# A nanobody's interface with a carrier domain-containing protein

The target was a carrier domain-containing protein from Actinomycetes.

Target sequence: MNTHDARQAVLDSLLMIAPEADPQRIDPDDPLREAAGLDSLDFLSFVENLSTRTGTRIEESDYDDLATIADATAFVQRAA

Starting nanobody sequence: QVQLQESGGGLVQAGGSLRLSCTASGRTFLIFAMGWFRQAPGKEREFVATVNWYTGNTDYADSVKGRFTISRDNAKNTVYLQMNSLKPEDTAVYYCAAANTASLRTPEEAAYWGQGTQVTVSS

The two are predicted to dock like this:
């Protein structure tokens, strides 16, 4: 999966949880939970959505790799 | 809300080729997979091909493997079905479908449907 498609998967997963967000205003290096206003349940929903969207298995041990949009993008690229 | 619009159907002689297109619009972040189904007269709608919207992973019905190729252009919100070596039994209305899950192999998994485009293969 190329970087563009991986990043789009991450952004679409955020839009599923926060459809009013403007993904172009979120810095890829900012903590995504705070940048998108996600509580703990929102983050779990984001993870499930990203997992389903990309067919990627995501476990709790992977959560440190999903801290930013850039991190999540790289994670999805590695797992694809 | 997602709208799907097919194009590219028509009449073709056996052994020929056609390329179908399907463009998605609306809340396209709801789409996880897209695909094609077909329905011949007097038969149930059957699976043809699917592609994951993000990974590009594909799957095909056995009856079309090696002859049909599904592909996507995410920048245009479009999927394509390249149909080669067409046979009279490929004659059907072809429906574009989209799922809001990663699996799209049965009509029940589709959340959105196009209106269909007729493909007729003459012998």
């Amino acid at each position: 999966m190329n970087t563009h498609d991986a990043r789009q998967a991450v952004l679409d997963s955020l839009l599923m949880i926060a459809p009013e967000a403007d993904p172009q205003r979120i810095d890829p290096d900012d903590p995504l939970r705070e940048a998108a206003g996600l509580d703990s349940l929102d983050f779990l929903s984001f993870v499930e959505n990203l997992s389903t969207r990309t067919g990627t298995r995501i476990e709790e041990s992977d959560y440190d790799d999903l801290a930013t949009i850039a991190d999540a993008t790289a994670f999805v690229q590695r797992a694809a | 809300q997602v709208q799907l619009q097919e194009s590219g159907g028509g009449l073709v002689q056996a052994g020929g080729s056609l390329r179908l297109s399907c463009t998605a619009s609306g809340r396209t972040f709801l789409i996880f997979a897209m695909g094609w189904f077909r329905q011949a007269p007097g038969k149930e709608r059957e699976f043809v091909a699917t592609v994951n919207w993000y990974t590009g992973n594909t799957d095909y019905a056995d009856s079309v493997k090696g002859r049909f190729t599904i592909s996507r252009d995410n920048a245009k919100n479009t999927v394509y079905l390249q149909m080669n070596s067409l046979k009279p039994e490929d004659t059907a209305v072809y429906y574009c479908a989209a799922a809001n899950t990663a699996s799209l192999r049965t009509p029940e998994e589709a959340a959105y449907w196009g209106q269909g485009t007729q493909v007729t293969v003459s012998s």

Every structure and binding outcome described here was predicted by computation, and none was measured.

## CDR1 and CDR2 against the target's helices

The first mutant made the replacement Phe32Met in the starting design, which served as the reference until a mutant outranked it (numbering is sequential along each chain). Phe32, in the binder's CDR1 loop, lay against target Thr52 and Arg53. Modeling suggested that the binder roughly retained its affinity. Met32 kept both contacts, although binder Tyr54 lost touch with target Gln8. A flexible nonpolar side chain could apparently stand in for the ring, but with no gain, it was not adopted.

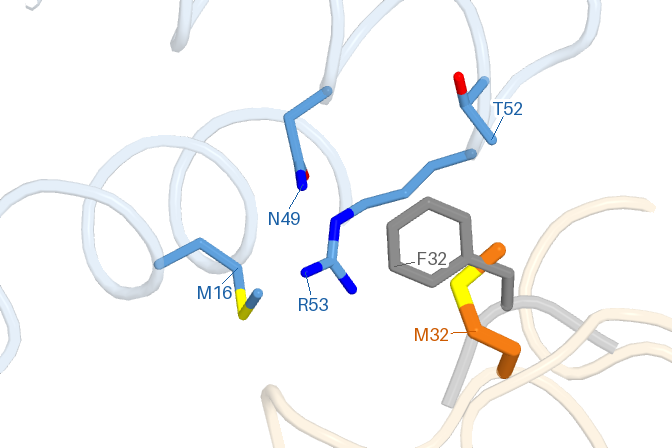
Phe32Met is shown with the old side chain in gray, the new one in orange, and target Met16, Asn49, Thr52 and Arg53 in blue. The close-ups each come from a single predicted structure, whose polar contacts are dashed; some don't hold up in repeat predictions, and the text doesn't count them.

Tyr54Glu altered CDR2, where the tyrosine rested on target Gln8, Ala9, Asp12 and Arg53 and hydrogen-bonded to the last two. The target was predicted to find this mutant a far looser partner than the reference. No reliable bound arrangement emerged. Glutamate lacks the ring's broad surface, and its negative charge may also have been unwelcome beside target Asp12.

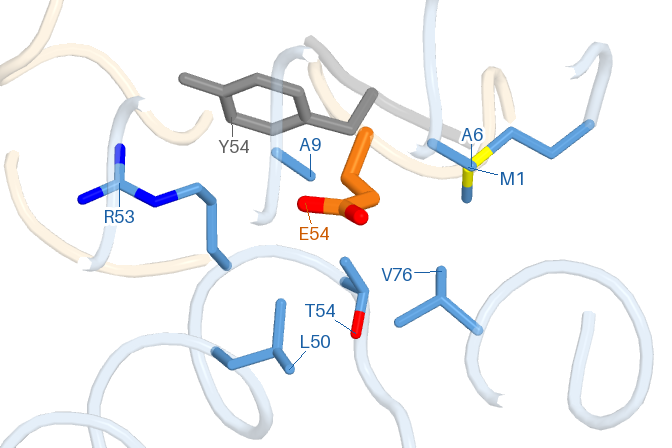
Tyr54Glu is laid onto the reference pose, with target residues including Ala9, Arg53 and Thr54.

Phe29Ser replaced a CDR1 ring that covered target Asp12, Leu15 and Met16 while its backbone hydrogen-bonded to target Arg53. For predicted binding, the replacement was detrimental, and the binder could not be placed with confidence. Serine has the same backbone groups, so the likelier loss was nonpolar cover for this stretch of helix.

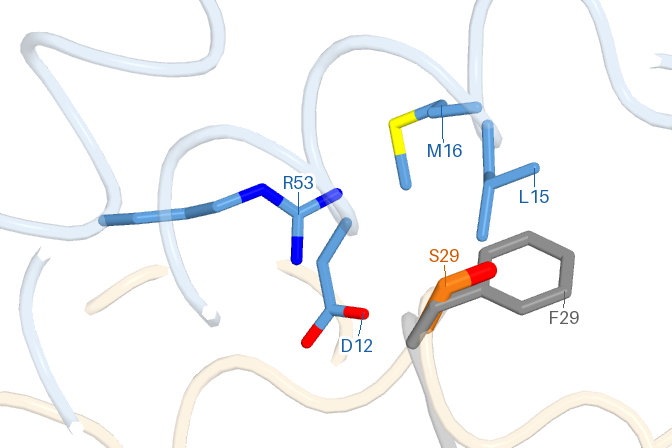
Phe29Ser is shown with target Asp12, Leu15, Met16 and Arg53.

Leu30Pro+Tyr54Asp changed both loops. Binder Leu30 had touched target Met16, and Tyr54 had linked target Asp12 and Arg53. When the pair was applied, binding was expected to weaken greatly. No dependable complex was found. Proline can distort a loop and aspartate could repel target Asp12, but their effects could not be separated.

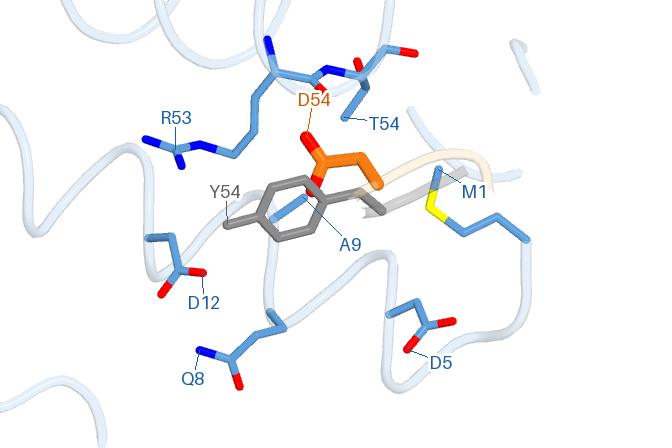
Tyr54Asp is laid onto the reference pose, with target residues including Gln8, Ala9, Asp12 and Arg53.

Leu30Lys+Arg105Thr replaced the leucine on target Met16 along with a CDR3 arginine that had no steady contact. Predicted engagement of the target persisted about unchanged, and the pair was not carried forward. Lys30 still leaned on target Met16, while Thr105 found no lasting partner. The methylene groups of lysine probably supplied some of the nonpolar surface that leucine had offered.

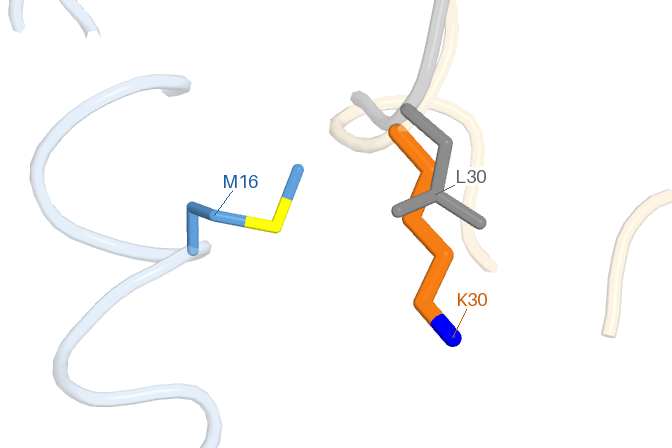
Leu30Lys is shown with target Met16.

Phe32His+Tyr54Asn put more polar side chains in place of the ring on target Thr52 and Arg53 and the ring between target Asp12 and Arg53. Modeling suggested that the binder lost much of its affinity, and its position on the target became uncertain. Asparagine can form hydrogen bonds but was probably too short to reproduce those of tyrosine. The histidine may have contributed too.

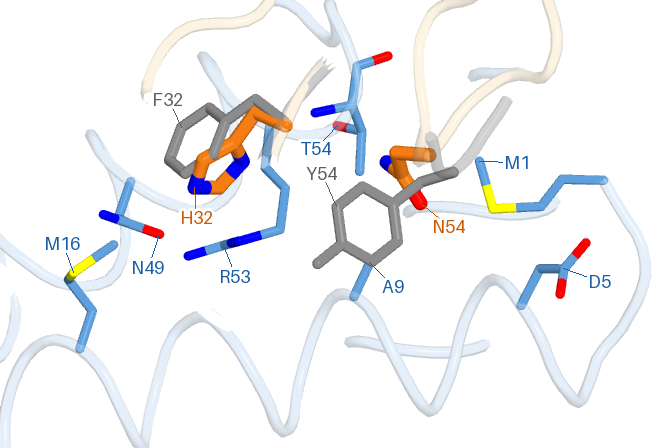
Phe32His+Tyr54Asn is laid onto the reference pose, with target residues including Ala9, Met16, Asn49 and Arg53.

## CDR2 around target Arg53 and Thr54

Thr55Tyr replaced a small CDR2 residue that sat against target Met1 and Thr54. With this change built in, the binder was predicted to be a looser partner. No trustworthy contacts could be read from the model, though a plausible explanation was that the ring needed more room than threonine's site allowed.

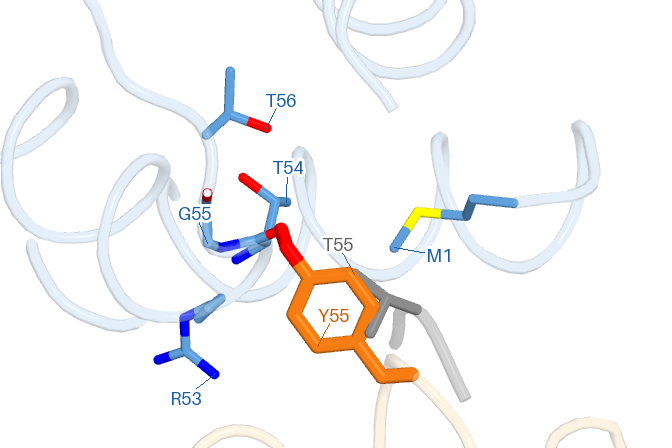
Tyr replacing Thr at binder position 55 is shown with target Met1, Arg53, Thr54, Gly55 and Thr56.

Tyr54Trp exchanged one aromatic residue for another at the site formed by target Gln8, Ala9, Asp12 and Arg53. For computed binding, this was severely detrimental, leaving no well-defined complex. Aromatic character alone was evidently insufficient. Tryptophan is bulkier and has no hydroxyl, so it probably matched neither the shape nor the hydrogen bonding of tyrosine.

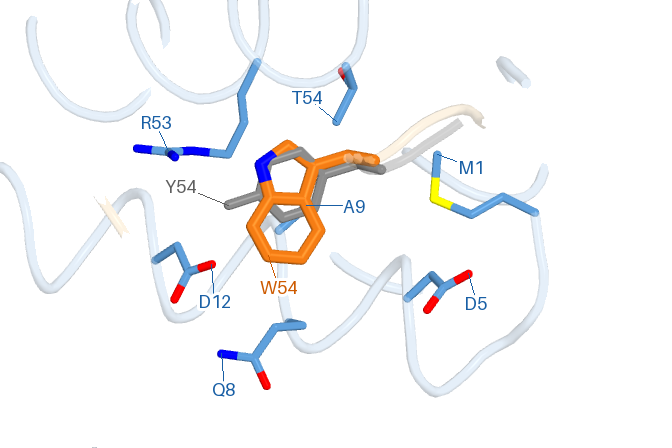
Tyr54Trp is laid onto the reference pose, with target residues including Gln8, Ala9, Asp12 and Arg53.

Asn52Tyr+Tyr54Arg replaced a CDR2 asparagine that only grazed target Arg53, together with the tyrosine that hydrogen-bonded to it. With both applied, the modeled hold on the target weakened sharply, and no convincing placement remained. Arg54 may have been repelled by target Arg53, and Tyr52 may have crowded the loop.

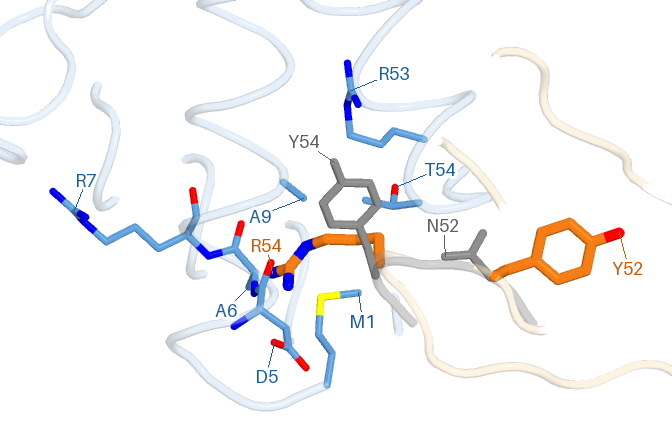
Asn52Tyr+Tyr54Arg is laid onto the reference pose, with target residues including Asp5, Ala9, Arg53 and Thr54.

Leu30Tyr+Asn52Asp changed the leucine on target Met16 and the asparagine at the edge of target Arg53. Predicted engagement waned greatly, without a reliable binding geometry. This happened with binder Tyr54 intact, so that residue seemed unable to secure the interface alone. Added bulk at position 30 or a poorly accommodated charge at position 52 could have been responsible.

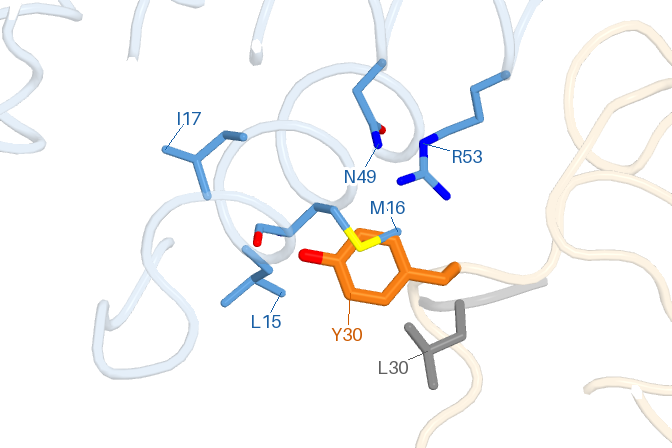
Leu30Tyr is laid onto the reference pose, with target residues including Leu15, Met16 and Ile17.

## The loops facing target Thr52 and Arg53

Phe32Tyr added a hydroxyl to the ring lying on target Thr52 and Arg53. Modeling suggested that the binder kept about the same affinity, and the reference stood. Tyr32 preserved both contacts, reached target Met16, and hydrogen-bonded to target Asn49 and Arg53. Polar groups must give up water to bond with each other, a cost that may have canceled the benefit here.

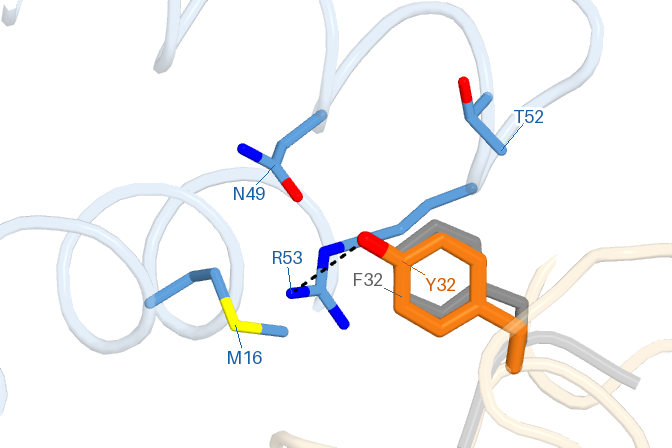
Phe32Tyr is shown with target Met16, Asn49, Thr52 and Arg53.

Asn52Glu+Ala102Phe enlarged two binder residues with marginal contacts, Asn52 with target Arg53 and CDR3 Ala102 with target Thr52. The target was expected to find the resulting binder a looser partner. The complex was too uncertain to show a new salt bridge or ring contact. Either larger side chain might have disturbed the existing fit.

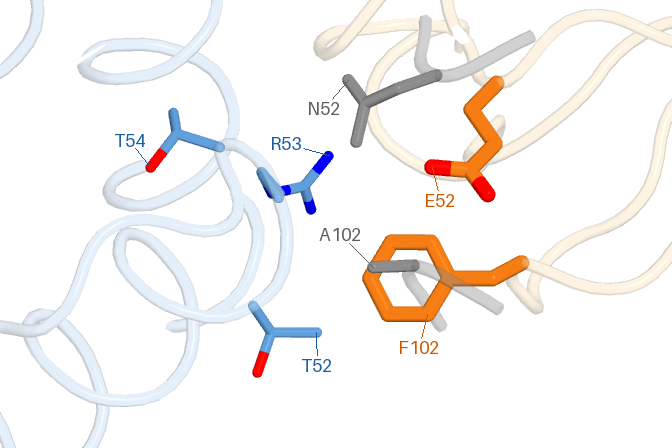
Asn52Glu+Ala102Phe is shown with target Thr52, Arg53 and Thr54.

Tyr54Arg, now on its own, replaced the tyrosine bonded to target Asp12 and Arg53. For predicted binding it was strongly detrimental, and the binder had no settled position. The arginine thus did harm even without Asn52Tyr. It could in principle pair with target Asp12, but a site flanked by opposite charges seemed better suited to a neutral ring with a hydroxyl.

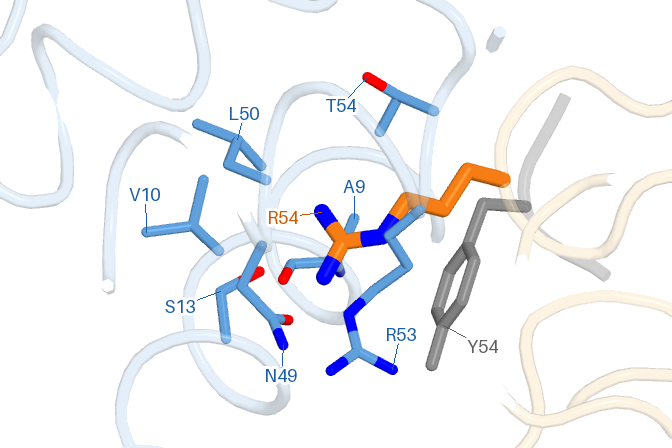
Tyr54Arg is laid onto the reference pose, with target residues including Ala9, Ser13, Asn49 and Arg53.

## CDR1 and its neighboring loops

Ala33Phe+Arg105Thr changed a residue in CDR1 and another in CDR3, neither in steady contact with the target. When the pair was applied, binding was predicted to strengthen greatly, and this mutant became the reference. Neither new residue touched the target consistently, so direct contacts did not explain the gain. Phe33 may have braced the binding loops from within, since Arg105Thr had brought no net gain alongside Leu30Lys. Ala33Phe was never tried alone, however, so the credit belonged to the pair.

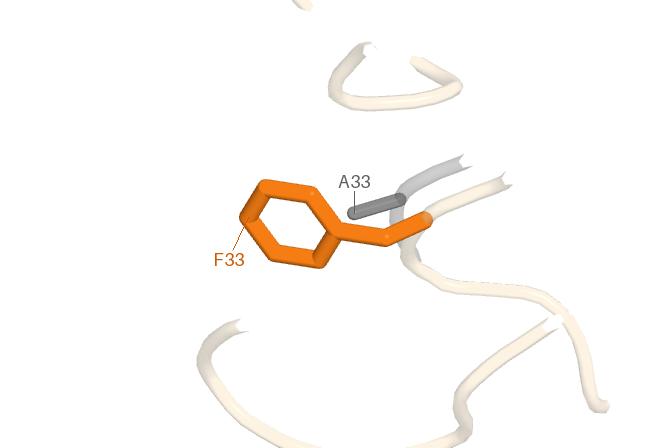
Ala33Phe is shown with no target residue close enough to be drawn.

Phe29Leu, made on this new reference, replaced the ring covering target Asp12, Leu15 and Met16. Predicted engagement intensified, and the mutant became the reference in turn. Leu29 still touched target Asp12 and Met16 and kept the backbone hydrogen bond to target Arg53. It no longer reached target Leu15, and binder Phe32 lost a contact with target Met16 present in the preceding reference. Leucine perhaps fitted more comfortably than the ring while keeping the nonpolar surface that serine had lacked.

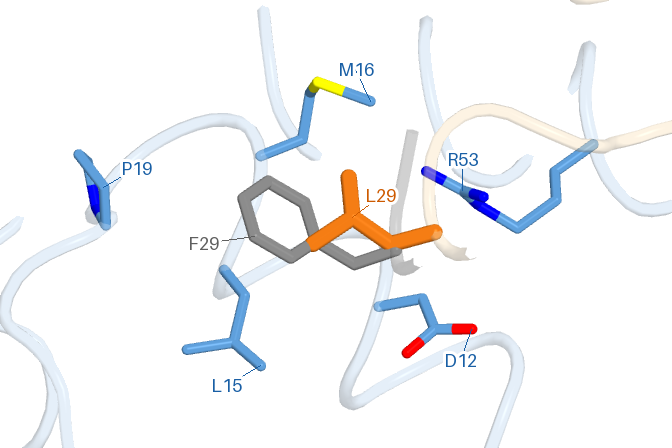
Phe29Leu is shown with target Asp12, Leu15, Met16, Pro19 and Arg53.

Leu29Arg put a positive charge where leucine met target Asp12 and Met16. Modeling suggested that the binder lost a great deal of affinity. Yet Arg29 kept those contacts and the backbone hydrogen bond, reached target Leu15, and formed a salt bridge with target Asp12. The contacts alone did not account for the loss. Partly burying a charge near nonpolar side chains and target Arg53 may have cost more than the salt bridge returned.

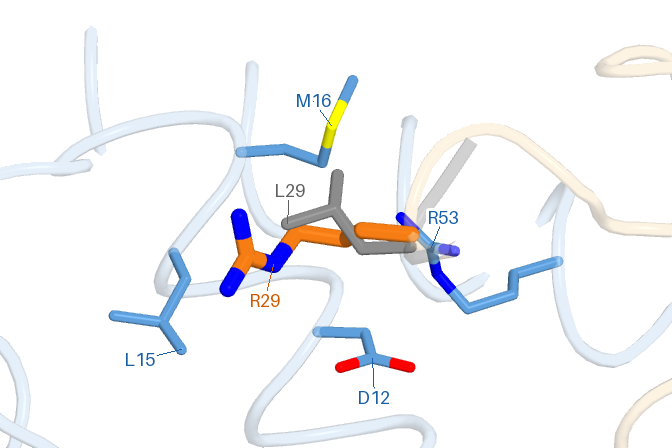
Leu29Arg is shown with target Asp12, Leu15, Met16 and Arg53.

Tyr54Arg was then made on the reference carrying Phe29Leu+Ala33Phe+Arg105Thr, in which the tyrosine still spanned target Gln8, Ala9, Asp12 and Arg53. The target was again predicted to find the mutant a far looser partner, with no credible bound geometry. Gains elsewhere had apparently not relieved the need for this tyrosine.

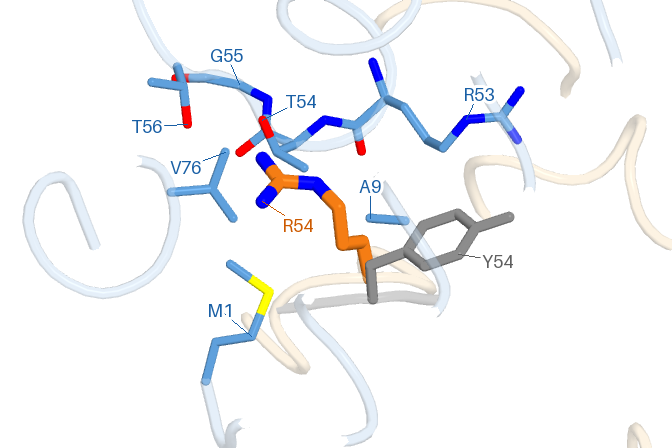
Tyr54Arg is laid onto the reference pose, with target residues including Met1, Ala9, Arg53 and Thr54.

Leu30Thr shortened the side chain resting on target Met16. For modeled binding, the replacement was detrimental. Thr30 still touched the methionine, but being shorter and more polar than leucine, it probably covered it less well. That reading also fitted the earlier tolerance of lysine, with its long hydrocarbon stem.

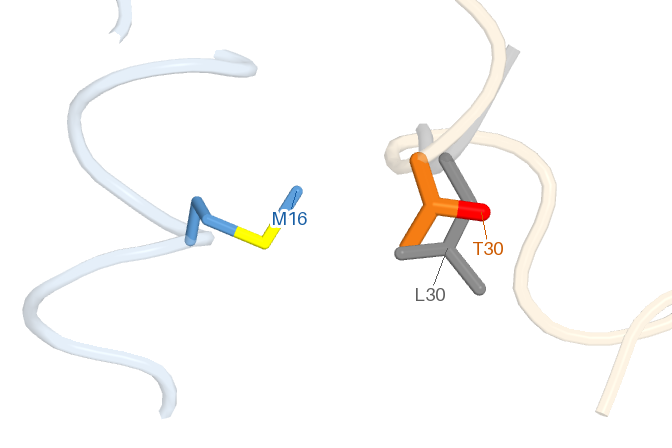
Leu30Thr is shown with target Met16.

Phe32Trp+Thr101Asn enlarged the ring on target Thr52 and Arg53 and replaced a CDR3 threonine that only brushed target Thr52. With the pair applied, binding was expected to weaken greatly. Trp32 kept the old contacts and added target Asn49, but Asn101 had no steady partner and binder Thr55 lost target Met1. The larger ring may have shifted the binder, although neither replacement was tested separately.

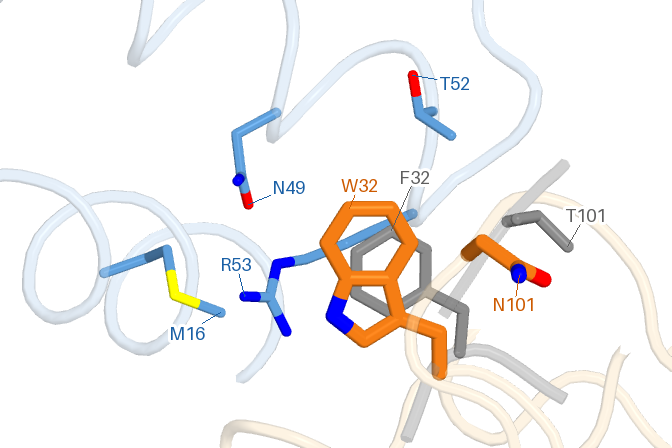
Phe32Trp+Thr101Asn is shown with target Met16, Asn49, Thr52 and Arg53.

## The whole interface

The best design carried Phe29Leu+Ala33Phe+Arg105Thr. It was predicted to bind far better than the starting design, with moderate confidence in its modeled interface.

Final nanobody sequence: QVQLQESGGGLVQAGGSLRLSCTASGRTLLIFFMGWFRQAPGKEREFVATVNWYTGNTDYADSVKGRFTISRDNAKNTVYLQMNSLKPEDTAVYYCAAANTASLTTPEEAAYWGQGTQVTVSS

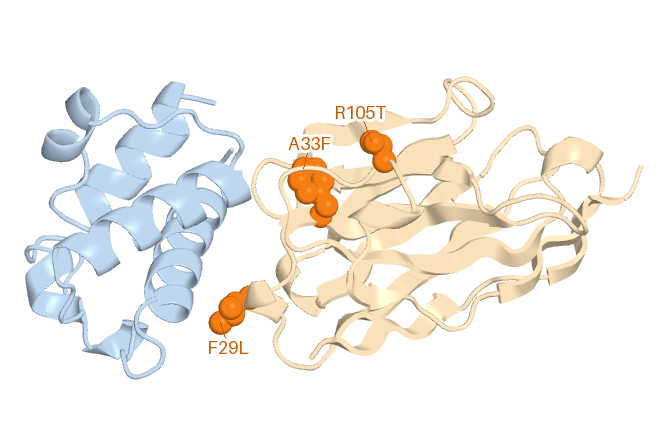
The whole final complex is shown with the target in pale blue, the binder in pale orange, and the side chains that differ from the start as orange spheres.

The predictions favored a binder that used CDR1 and CDR2 to cover the target's helical surface around Asp12, Met16 and Arg53. Their clearest preference was for tyrosine at binder position 54, hydrogen-bonded to target Asp12 and Arg53. Every mutant that replaced it fared far worse. Nearby they favored keeping the compact Thr55 against target Met1 and Thr54. Binder Asn52, which bonded to the backbone of target Arg53 in the final design, also looked worth keeping, though it was only ever changed in pairs. Framework Arg72 formed a salt bridge with target Asp5, but its contribution was never tested.

In CDR1, the predictions favored a nonpolar residue at position 29, with leucine ahead of phenylalanine, and enough hydrocarbon at position 30 to cover target Met16. Position 32 accepted phenylalanine, methionine or tyrosine. The largest predicted gain came from binder Phe33 and Thr105 together, outside the steady contacts.

The predictions argued against serine or arginine at position 29, threonine at 30 and tyrosine at 55, and less certainly against tryptophan at 32 and acidic or bulky residues at 52. Extra hydrogen bonds or a new salt bridge were no guarantee of better predicted binding to this target.